Interviewer: The target is small ribosomal subunit protein uS15: MALSAQEKDAIVKEHQTSETDTGSPEVQIALLTANINKLQGHFADHKQDHHSRRGLIRMVNQRRKLLDYLKGKDVNRYAALIQKLGLRR

The starting binder is a nanobody, numbered sequentially along its chain: EVQLVESGGGLVQAGGSLGLSCSASGLTSNIIFDGWYRQAPGKQREFVARIMYLGETHYADTVKGRFTISRDNAKNTVYLQMNSLKPEDTAVYYCSSLDEDGDEYWGQGTLVTVSS

Predicted structure:
Amino acid sequence: MALSAQEKDAIVKEHQTSETDTGSPEVQIALLTANINKLQGHFADHKQDHHSRRGLIRMVNQRRKLLDYLKGKDVNRYAALIQKLGLRR
Amino acid sequence: EVQLVESGGGLVQAGGSLGLSCSASGLTSNIIFDGWYRQAPGKQREFVARIMYLGETHYADTVKGRFTISRDNAKNTVYLQMNSLKPEDTAVYYCSSLDEDGDEYWGQGTLVTVSS
């Protein structure tokens, strides 16, 4: 289940660091988080849904890498994003 | 060797509460999510709850508001707090972990019996 173009645009606008920002870590992590949540609601425990499971795994790993990058680059931006997205440990 | 060991199962009266735990050992890769599943006699295994690495949780509709999944990363232990138990919750409860390489691990199960 992919995000619609309208869903993507809303997320970009909410998280962009400037009006032209479509690719910052914040935007990418927010888009991944929305996709993960959408796929999680669809995620089946049946063996036939292997593609959704593998896609979920890839997105979670990609988000982890971006979060690690952002934390290393700017811990304040990282903390703000974690709080804004409702992510916690 | 990766091992998941459930504990906390038992007999409880309807309306009661029970806490399950799942201890993991032998992990060689990062876990990306942990879950609880259950299987009642004669039925297919069904999803109960999942917790992801950064704390996002998801629940089956049948347990929302009554069950809470949590994780203690320091102890490599996942918990399922079950409140307001119903006879329909009677099942063998299994914990499951999925690592970043896509390998899935399962425990042996712990029986929960909810009497009316």
């Amino acid at each position: 289940m992919a995000l619609s173009a309208q869903e993507k645009d809303a997320i970009v606008k909410e998280h962009q660091t400037s009006e032209t920002d479509t690719g910052s870590p914040e935007v990418q992590i927010a888009l991944l988080t929305a996709n993960i949540n959408k796929l999680q609601g669809h995620f089946a425990d049946h063996k036939q849904d292997h593609h959704s499971r593998r896609g979920l795994i890839r997105m979670v790993n990609q988000r982890r890498k971006l979060l690690d990058y952002l934390k290393g680059k700017d811990v304040n931006r990282y903390a703000a994003l974690i709080q804004k997205l409702g992510l916690r440990r | 060797e990766v091992q998941l060991v459930e504990s906390g199962g038992g007999l409880v009266q309807a309306g009661g509460s029970l806490g399950l735990s799942c201890s993991a050992s032998g992990l060689t890769s990062n876990i990306i999510f942990d879950g609880w599943y259950r299987q009642a006699p004669g039925k297919q295994r069904e999803f109960v709850a999942r917790i992801m690495y950064l704390g996002e949780t998801h629940y089956a509709d049948t347990v929302k508001g009554r069950f809470t999944i949590s994780r203690d990363n320091a102890k490599n232990t996942v918990y399922l707090q079950m409140n307001s138990l119903k006879p329909e919750d009677t099942a063998v409860y299994y914990c499951s972990s999925l690592d970043e390489d896509g390998d899935e691990y399962w425990g042996q199960g712990t029986l929960v019996t909810v009497s009316s």

Where do they meet?

Designer: On a mostly helical target surface, where hydrophobic I36, L56, I57, V60 and L87 lie among polar residues and the positively charged R53, R63 and R64. Every structure and binding outcome here comes from computation, not measurement.

Interviewer: The first candidate is E100P. In the binder's CDR3, E100 forms a salt bridge with target R64, and its backbone hydrogen-bonds to N61. Is predicted binding tighter or looser?

Designer: Looser, by prediction, so the starting design remains the parent. The candidate has no reliable pose. Proline lacks both the charge and a backbone NH, and either loss could matter.

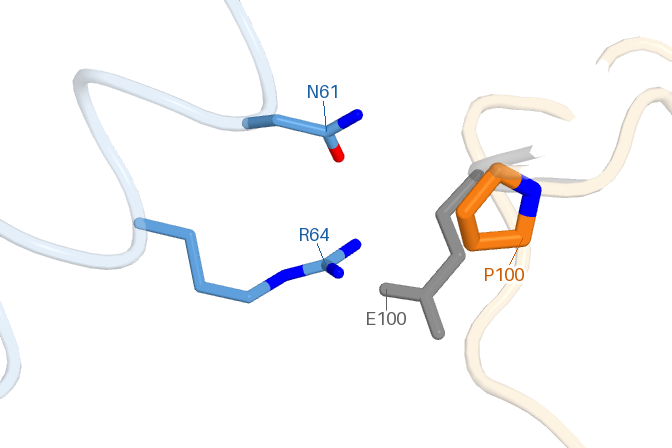
E100P is overlaid on the parent's pose near target N61 and R64, with the old side chain gray, the new one orange and target residues blue. Here and below, any dashes link polar atoms that lie close in one sampled model; only those that persist from model to model count as bonds in the text.

Interviewer: In CDR2, M52 rests against target I36 and V60. What's the likely effect of M52Q?

Designer: Likely a loss in predicted binding, with no dependable placement. A polar amide probably suits that hydrophobic patch poorly.

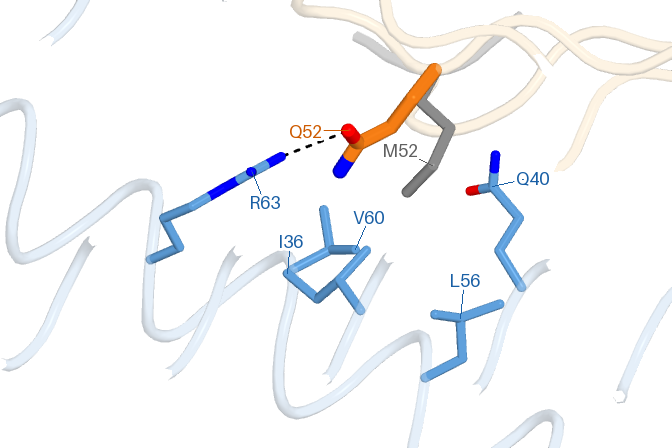
M52Q is shown with target I36, L56 and V60.

Interviewer: Binder H58 lies against target Q40. Would H58N be expected to raise or lower binding?

Designer: Neither, most likely, so histidine stays. Asparagine keeps the contact and hydrogen-bonds to Q40's backbone, while binder M52 also reaches Q40, all without evident benefit.

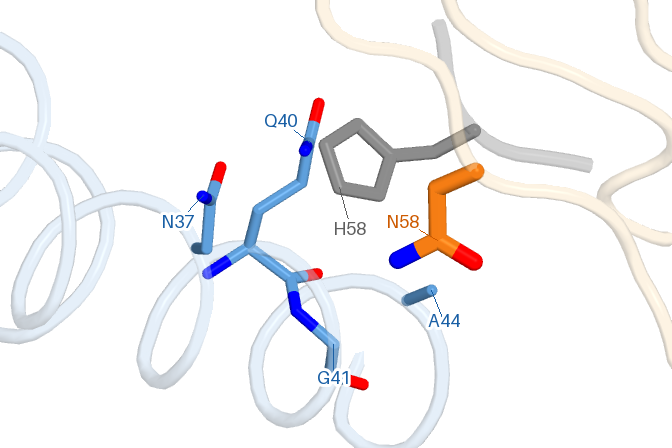
H58N is shown with target N37, Q40 and A44.

Interviewer: In CDR3, L98 touches target I57. After L98V, how well is the nanobody predicted to bind?

Designer: Probably less well, and its pose is uncertain. Valine branches next to the backbone, which may be awkward for this loop.

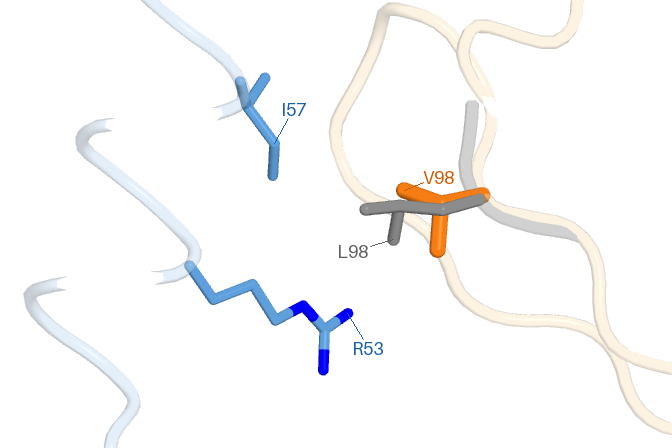
L98V is overlaid on the parent's pose beside target R53 and I57.

Interviewer: Binder E104 forms a salt bridge with target R53. Does E104G strengthen modelled binding?

Designer: No, predicted binding weakens, and no clear pose emerges. Losing the charge pair and loosening CDR3 are both plausible causes.

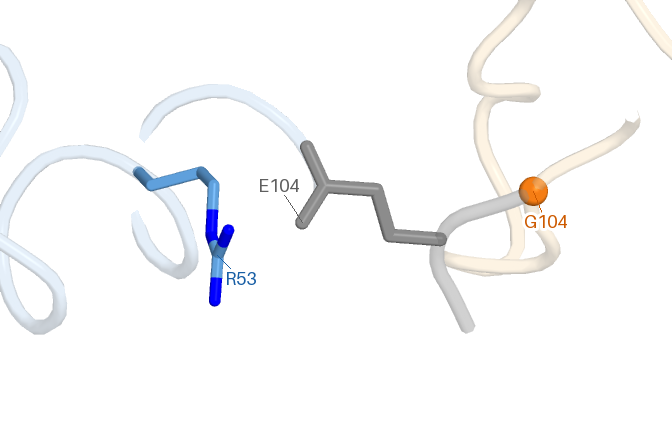
E104G is shown with target R53.

Interviewer: In CDR2, L54 contacts target L87 and shares a backbone hydrogen bond with R88. Would you keep L54G or drop it?

Designer: Keep it; predicted binding improves, making this the parent. The R88 bond survives. Binder N30 gains target R64, and binder M52 trades V60 for Q40 and L56. Binder E56 loses L87, and E100 loses its bond to N61. Removing leucine's bulk may let the loops settle differently.

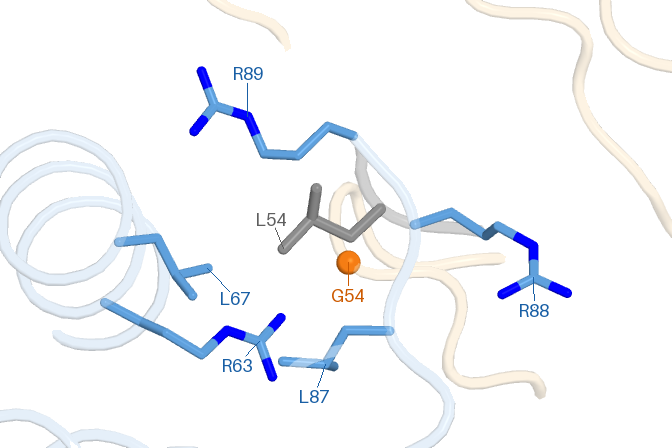
L54G is shown with target L67, L87 and R88.

Interviewer: Consider N30Q/R50E/Y53L/L98I. Binder N30 and Y53 touch target R64, binder R50 touches Q40, F43 and A44, and binder L98 touches R53 and I57. Tighter or looser than the parent?

Designer: Looser, the prediction says, with no trustworthy pose. The charge reversal could contribute, but no single change can be blamed.

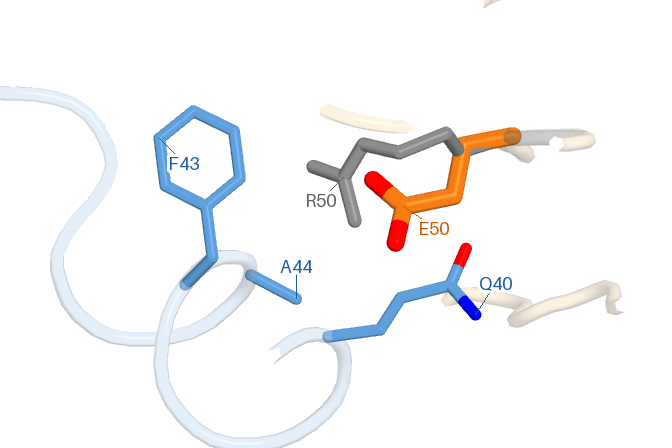
R50E is overlaid on the parent's pose near target Q40, F43 and A44.

Interviewer: Binder E56 pairs with target R63. What's the likely effect of E56Q?

Designer: A large loss in binding is expected, and the complex cannot be placed reliably. Glutamine is nearly the same size but neutral, which suggests that the charge itself matters.

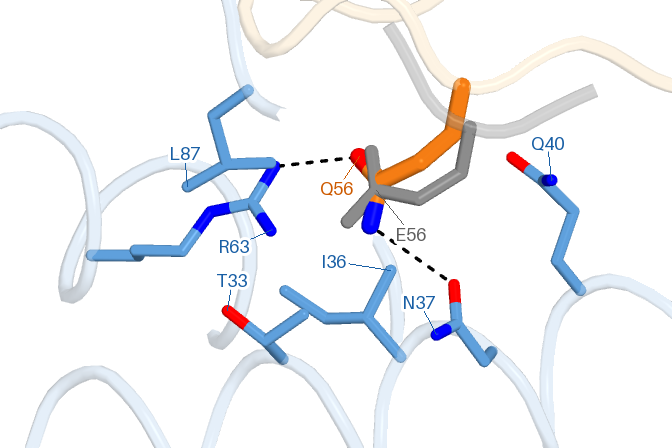
E56Q is shown with target N37, R63 and L87.

Interviewer: Binder H58 now sits against target Q40 and A44. Would H58F be predicted to raise or lower binding?

Designer: It would likely leave modelled binding unchanged, so the parent stands. Phenylalanine contacts target N37 and Q40, and binder E56 regains L87. This position seems tolerant.

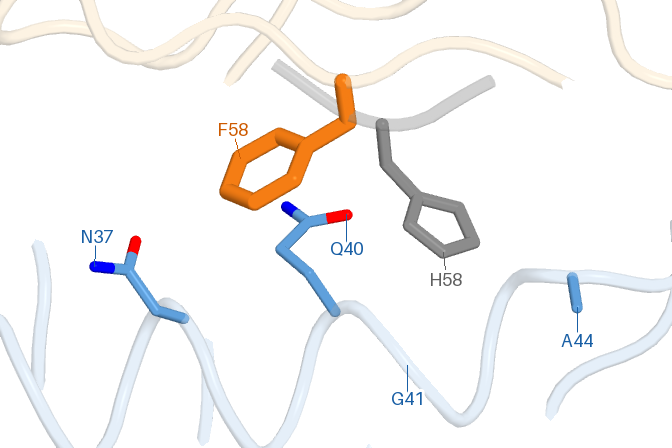
H58F is shown with target N37, Q40 and A44.

Interviewer: Binder E100 still has its salt bridge to target R64. How well is E100S expected to bind?

Designer: Probably far less well, with no settled pose. Serine keeps the backbone NH that proline lacks, so the missing charge is the likeliest explanation for both results.

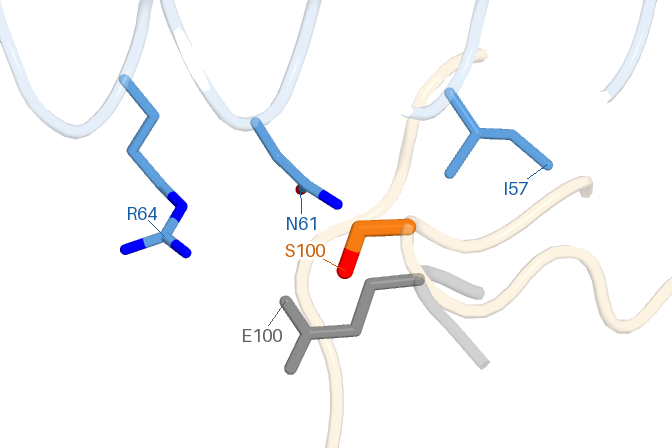
E100S is shown with target I57, N61 and R64.

Interviewer: In CDR1, N30 leans on target R64. Does N30G strengthen computed binding?

Designer: No, it is predicted to become much weaker, and the pose is unresolved. Glycine removes that contact and may make the loop too flexible, though the contact alone hardly explains so large a loss.

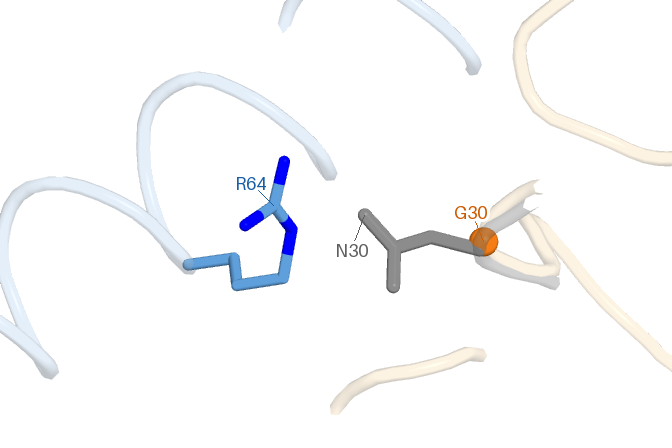
N30G is overlaid on the parent's pose beside target R64.

Interviewer: Take F33M/M52I/G54P/H58F. Binder F33 touches target F43 and L56, and binder M52 touches I36, Q40 and L56. Binder G54 bonds to R88's backbone, and H58 meets Q40 and A44. Keep or drop?

Designer: Keep it; computed binding improves, and it becomes the parent. Binder M33 contacts target L56, I52 meets I36 and V60, and F58 meets N37 and Q40. Binder P54 exchanges the R88 bond for packing against L67 and L87. Binder G55 gains a backbone bond with L87, while E56 touches L87 and hydrogen-bonds to N37. A better hydrophobic fit is plausible, but the credit belongs to the set.

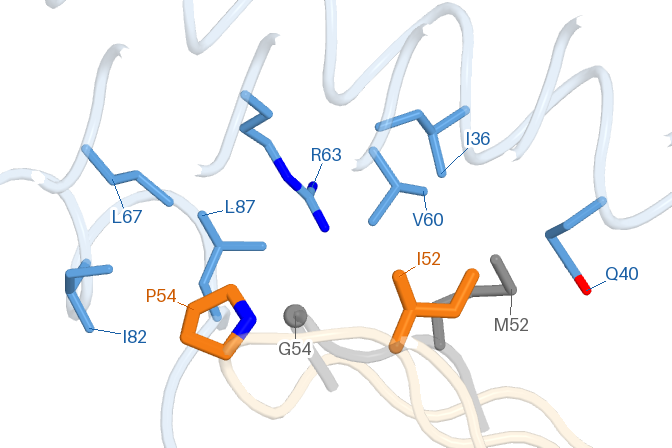
M52I and G54P are shown with target I36, V60, L67 and L87.

Interviewer: M33Y/D34T/P54G/F58Y replaces the binder side chains lying on target L56, on L67 and L87, and on N37 and Q40, plus D34, which has no stable contact. Tighter or looser?

Designer: Neither; expected binding is about the same, and the parent stays. Binder Y33 touches target F43 and L56, T34 still has no steady partner, G54 recovers the R88 bond, and Y58 meets Q40, G41 and A44. Target V60 passes from binder I52 to Y53, and the new hydrogen bonds from G55 and E56 disappear. Gains and losses may cancel.

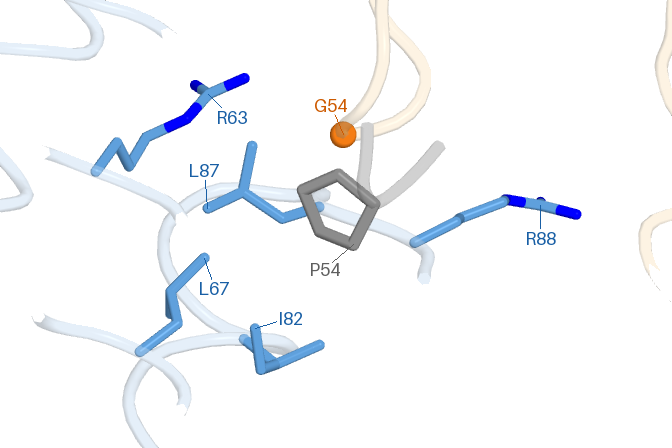
P54G is shown with target L67, L87 and R88.

Interviewer: Binder L98 rests on target I57. What's the likely effect of L98G?

Designer: Likely a gain in predicted binding, so it carries forward. Glycine only grazes I57, but binder I32, M33 and R50 gain target N61, I57 and L56, respectively. Binder G55 loses its L87 bond, and E56 and F58 lose N37. Perhaps less bulk lets neighbours move in, whereas valine, in an earlier parent, leaves a branch in the way.

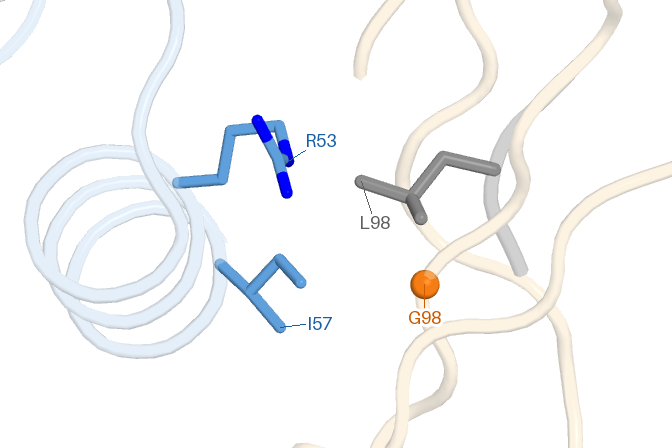
L98G is shown with target R53 and I57.

Interviewer: With G98 only brushing target I57, would G98A be expected to raise or lower binding?

Designer: Neither, most likely, so glycine remains. Alanine's methyl does settle against I57, suggesting there is room for a small side chain but little need for one.

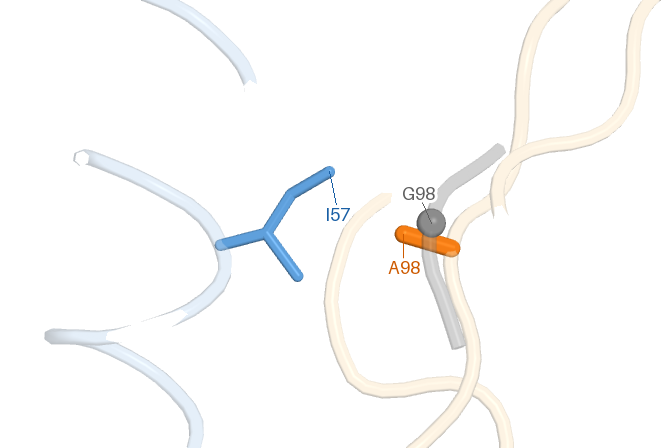
G98A is shown with target I57.

Interviewer: Binder R50 now hydrogen-bonds to target Q40 and lies along L56. After R50P, how is predicted binding?

Designer: Probably much poorer. Proline scarcely reaches Q40, although binder I52 picks up that residue and binder Y37 and S96 hydrogen-bond to target R53. These apparently cannot replace arginine's long reach, and proline may also distort the strand.

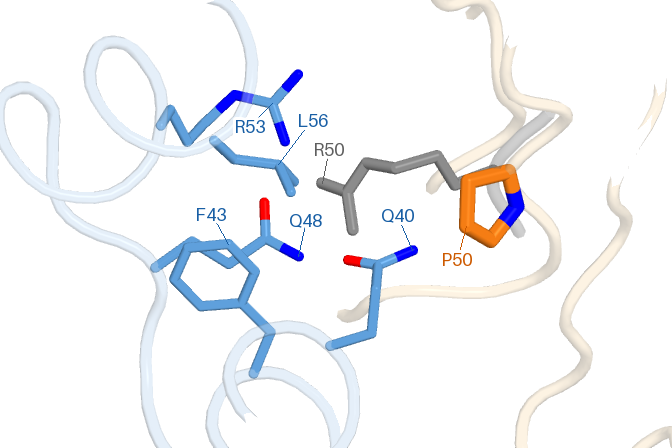
R50P is shown with target Q40, R53 and L56.

Interviewer: Binder P54 nestles against target L67 and L87. Is P54R predicted to strengthen binding?

Designer: No, modelled binding gets weaker. The arginine touches target L67 and R89 and hydrogen-bonds to Y78 and the backbones of R88 and R89, while binder I32 gains I57. Those contacts don't explain the loss. A bulky positive side chain may be costly among the target's arginines.

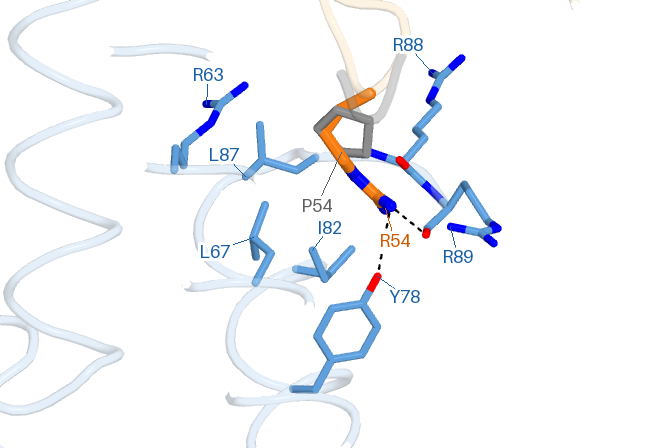
P54R is shown with target L67, Y78, R88 and R89.

Interviewer: Return to binder R50, on target Q40 and L56. Would you keep R50E alone or drop it?

Designer: Drop it; predicted binding suffers greatly. Glutamate keeps a bond to Q40 and forms a salt bridge with target R53, but leaves L56. R53 also gains binder M33 and Y37 while losing W106. As with proline, the lost L56 packing and the rearrangement around R53 may outweigh the additions.

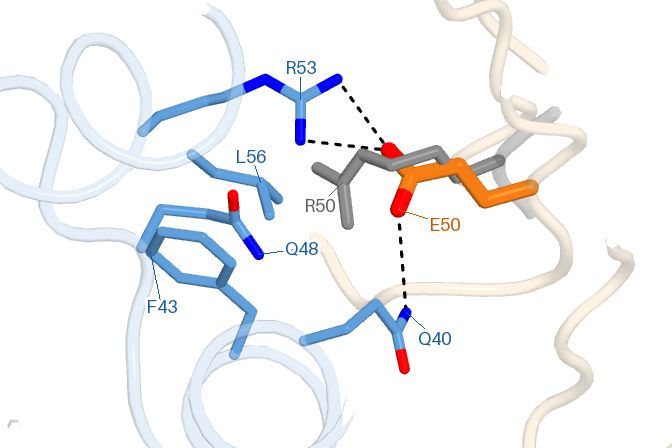
R50E is shown with target Q40, R53 and L56.

Interviewer: What about M33F/R50A/I52M/G55W? Binder M33 touches target L56 and I57, R50 holds Q40 and L56, I52 touches V60, and G55's backbone bonds to R89. Tighter or looser?

Designer: Far looser, by prediction. Binder F33 keeps both contacts, M52 meets target Q40, L56 and V60, and binder F47 gains Q40. However, A50 hardly reaches Q40, and W55 only skims R89. Losing arginine fits the other results at position 50, though its share isn't isolated here.

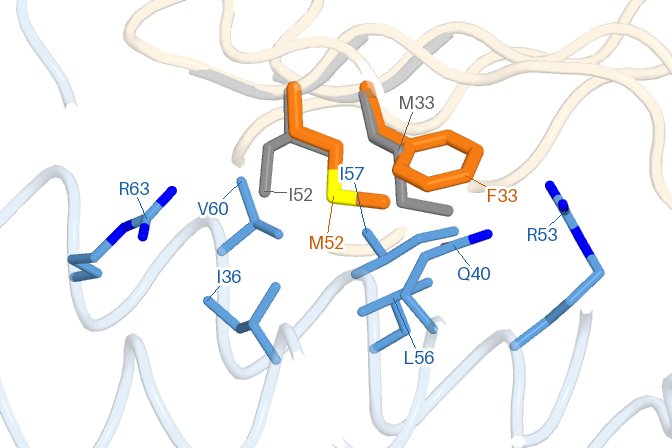
I52M and M33F are shown with target Q40, L56, I57 and V60.

Interviewer: Which design is best overall?

Designer: The one carrying F33M/M52I/L54P/H58F/L98G relative to the start. Its predicted binding is far better, with moderate confidence in the modelled interface.

Its sequence is: EVQLVESGGGLVQAGGSLGLSCSASGLTSNIIMDGWYRQAPGKQREFVARIIYPGETFYADTVKGRFTISRDNAKNTVYLQMNSLKPEDTAVYYCSSGDEDGDEYWGQGTLVTVSS

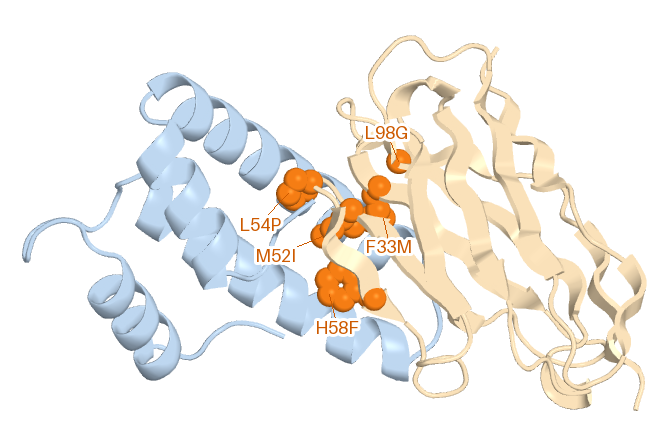
The whole final complex is shown with the target pale blue, the binder pale orange and side chains that differ from the start as orange spheres.

Interviewer: What does this target want from a binder?

Designer: The predictions favor acidic side chains facing its arginines: binder E56 with target R63, E100 with R64, and E104 with R53. They also favor keeping binder R50 against target Q40 and L56, and asparagine over glycine at binder position 30.

On the hydrophobic surface, they favor nonpolar partners, supported as a set: binder M33 on target L56 and I57, I52 on V60, and P54 on L67 and L87. Position 54 seems to suit compact residues, proline or glycine, and position 98 suits glycine or alanine. Position 58 accepts several side chains.

They argue against removing those acids, replacing R50, or placing glutamine at 52, arginine at 54 or valine at 98. An added hydrogen bond or salt bridge does not by itself improve predicted binding, so weigh each against the packing it displaces.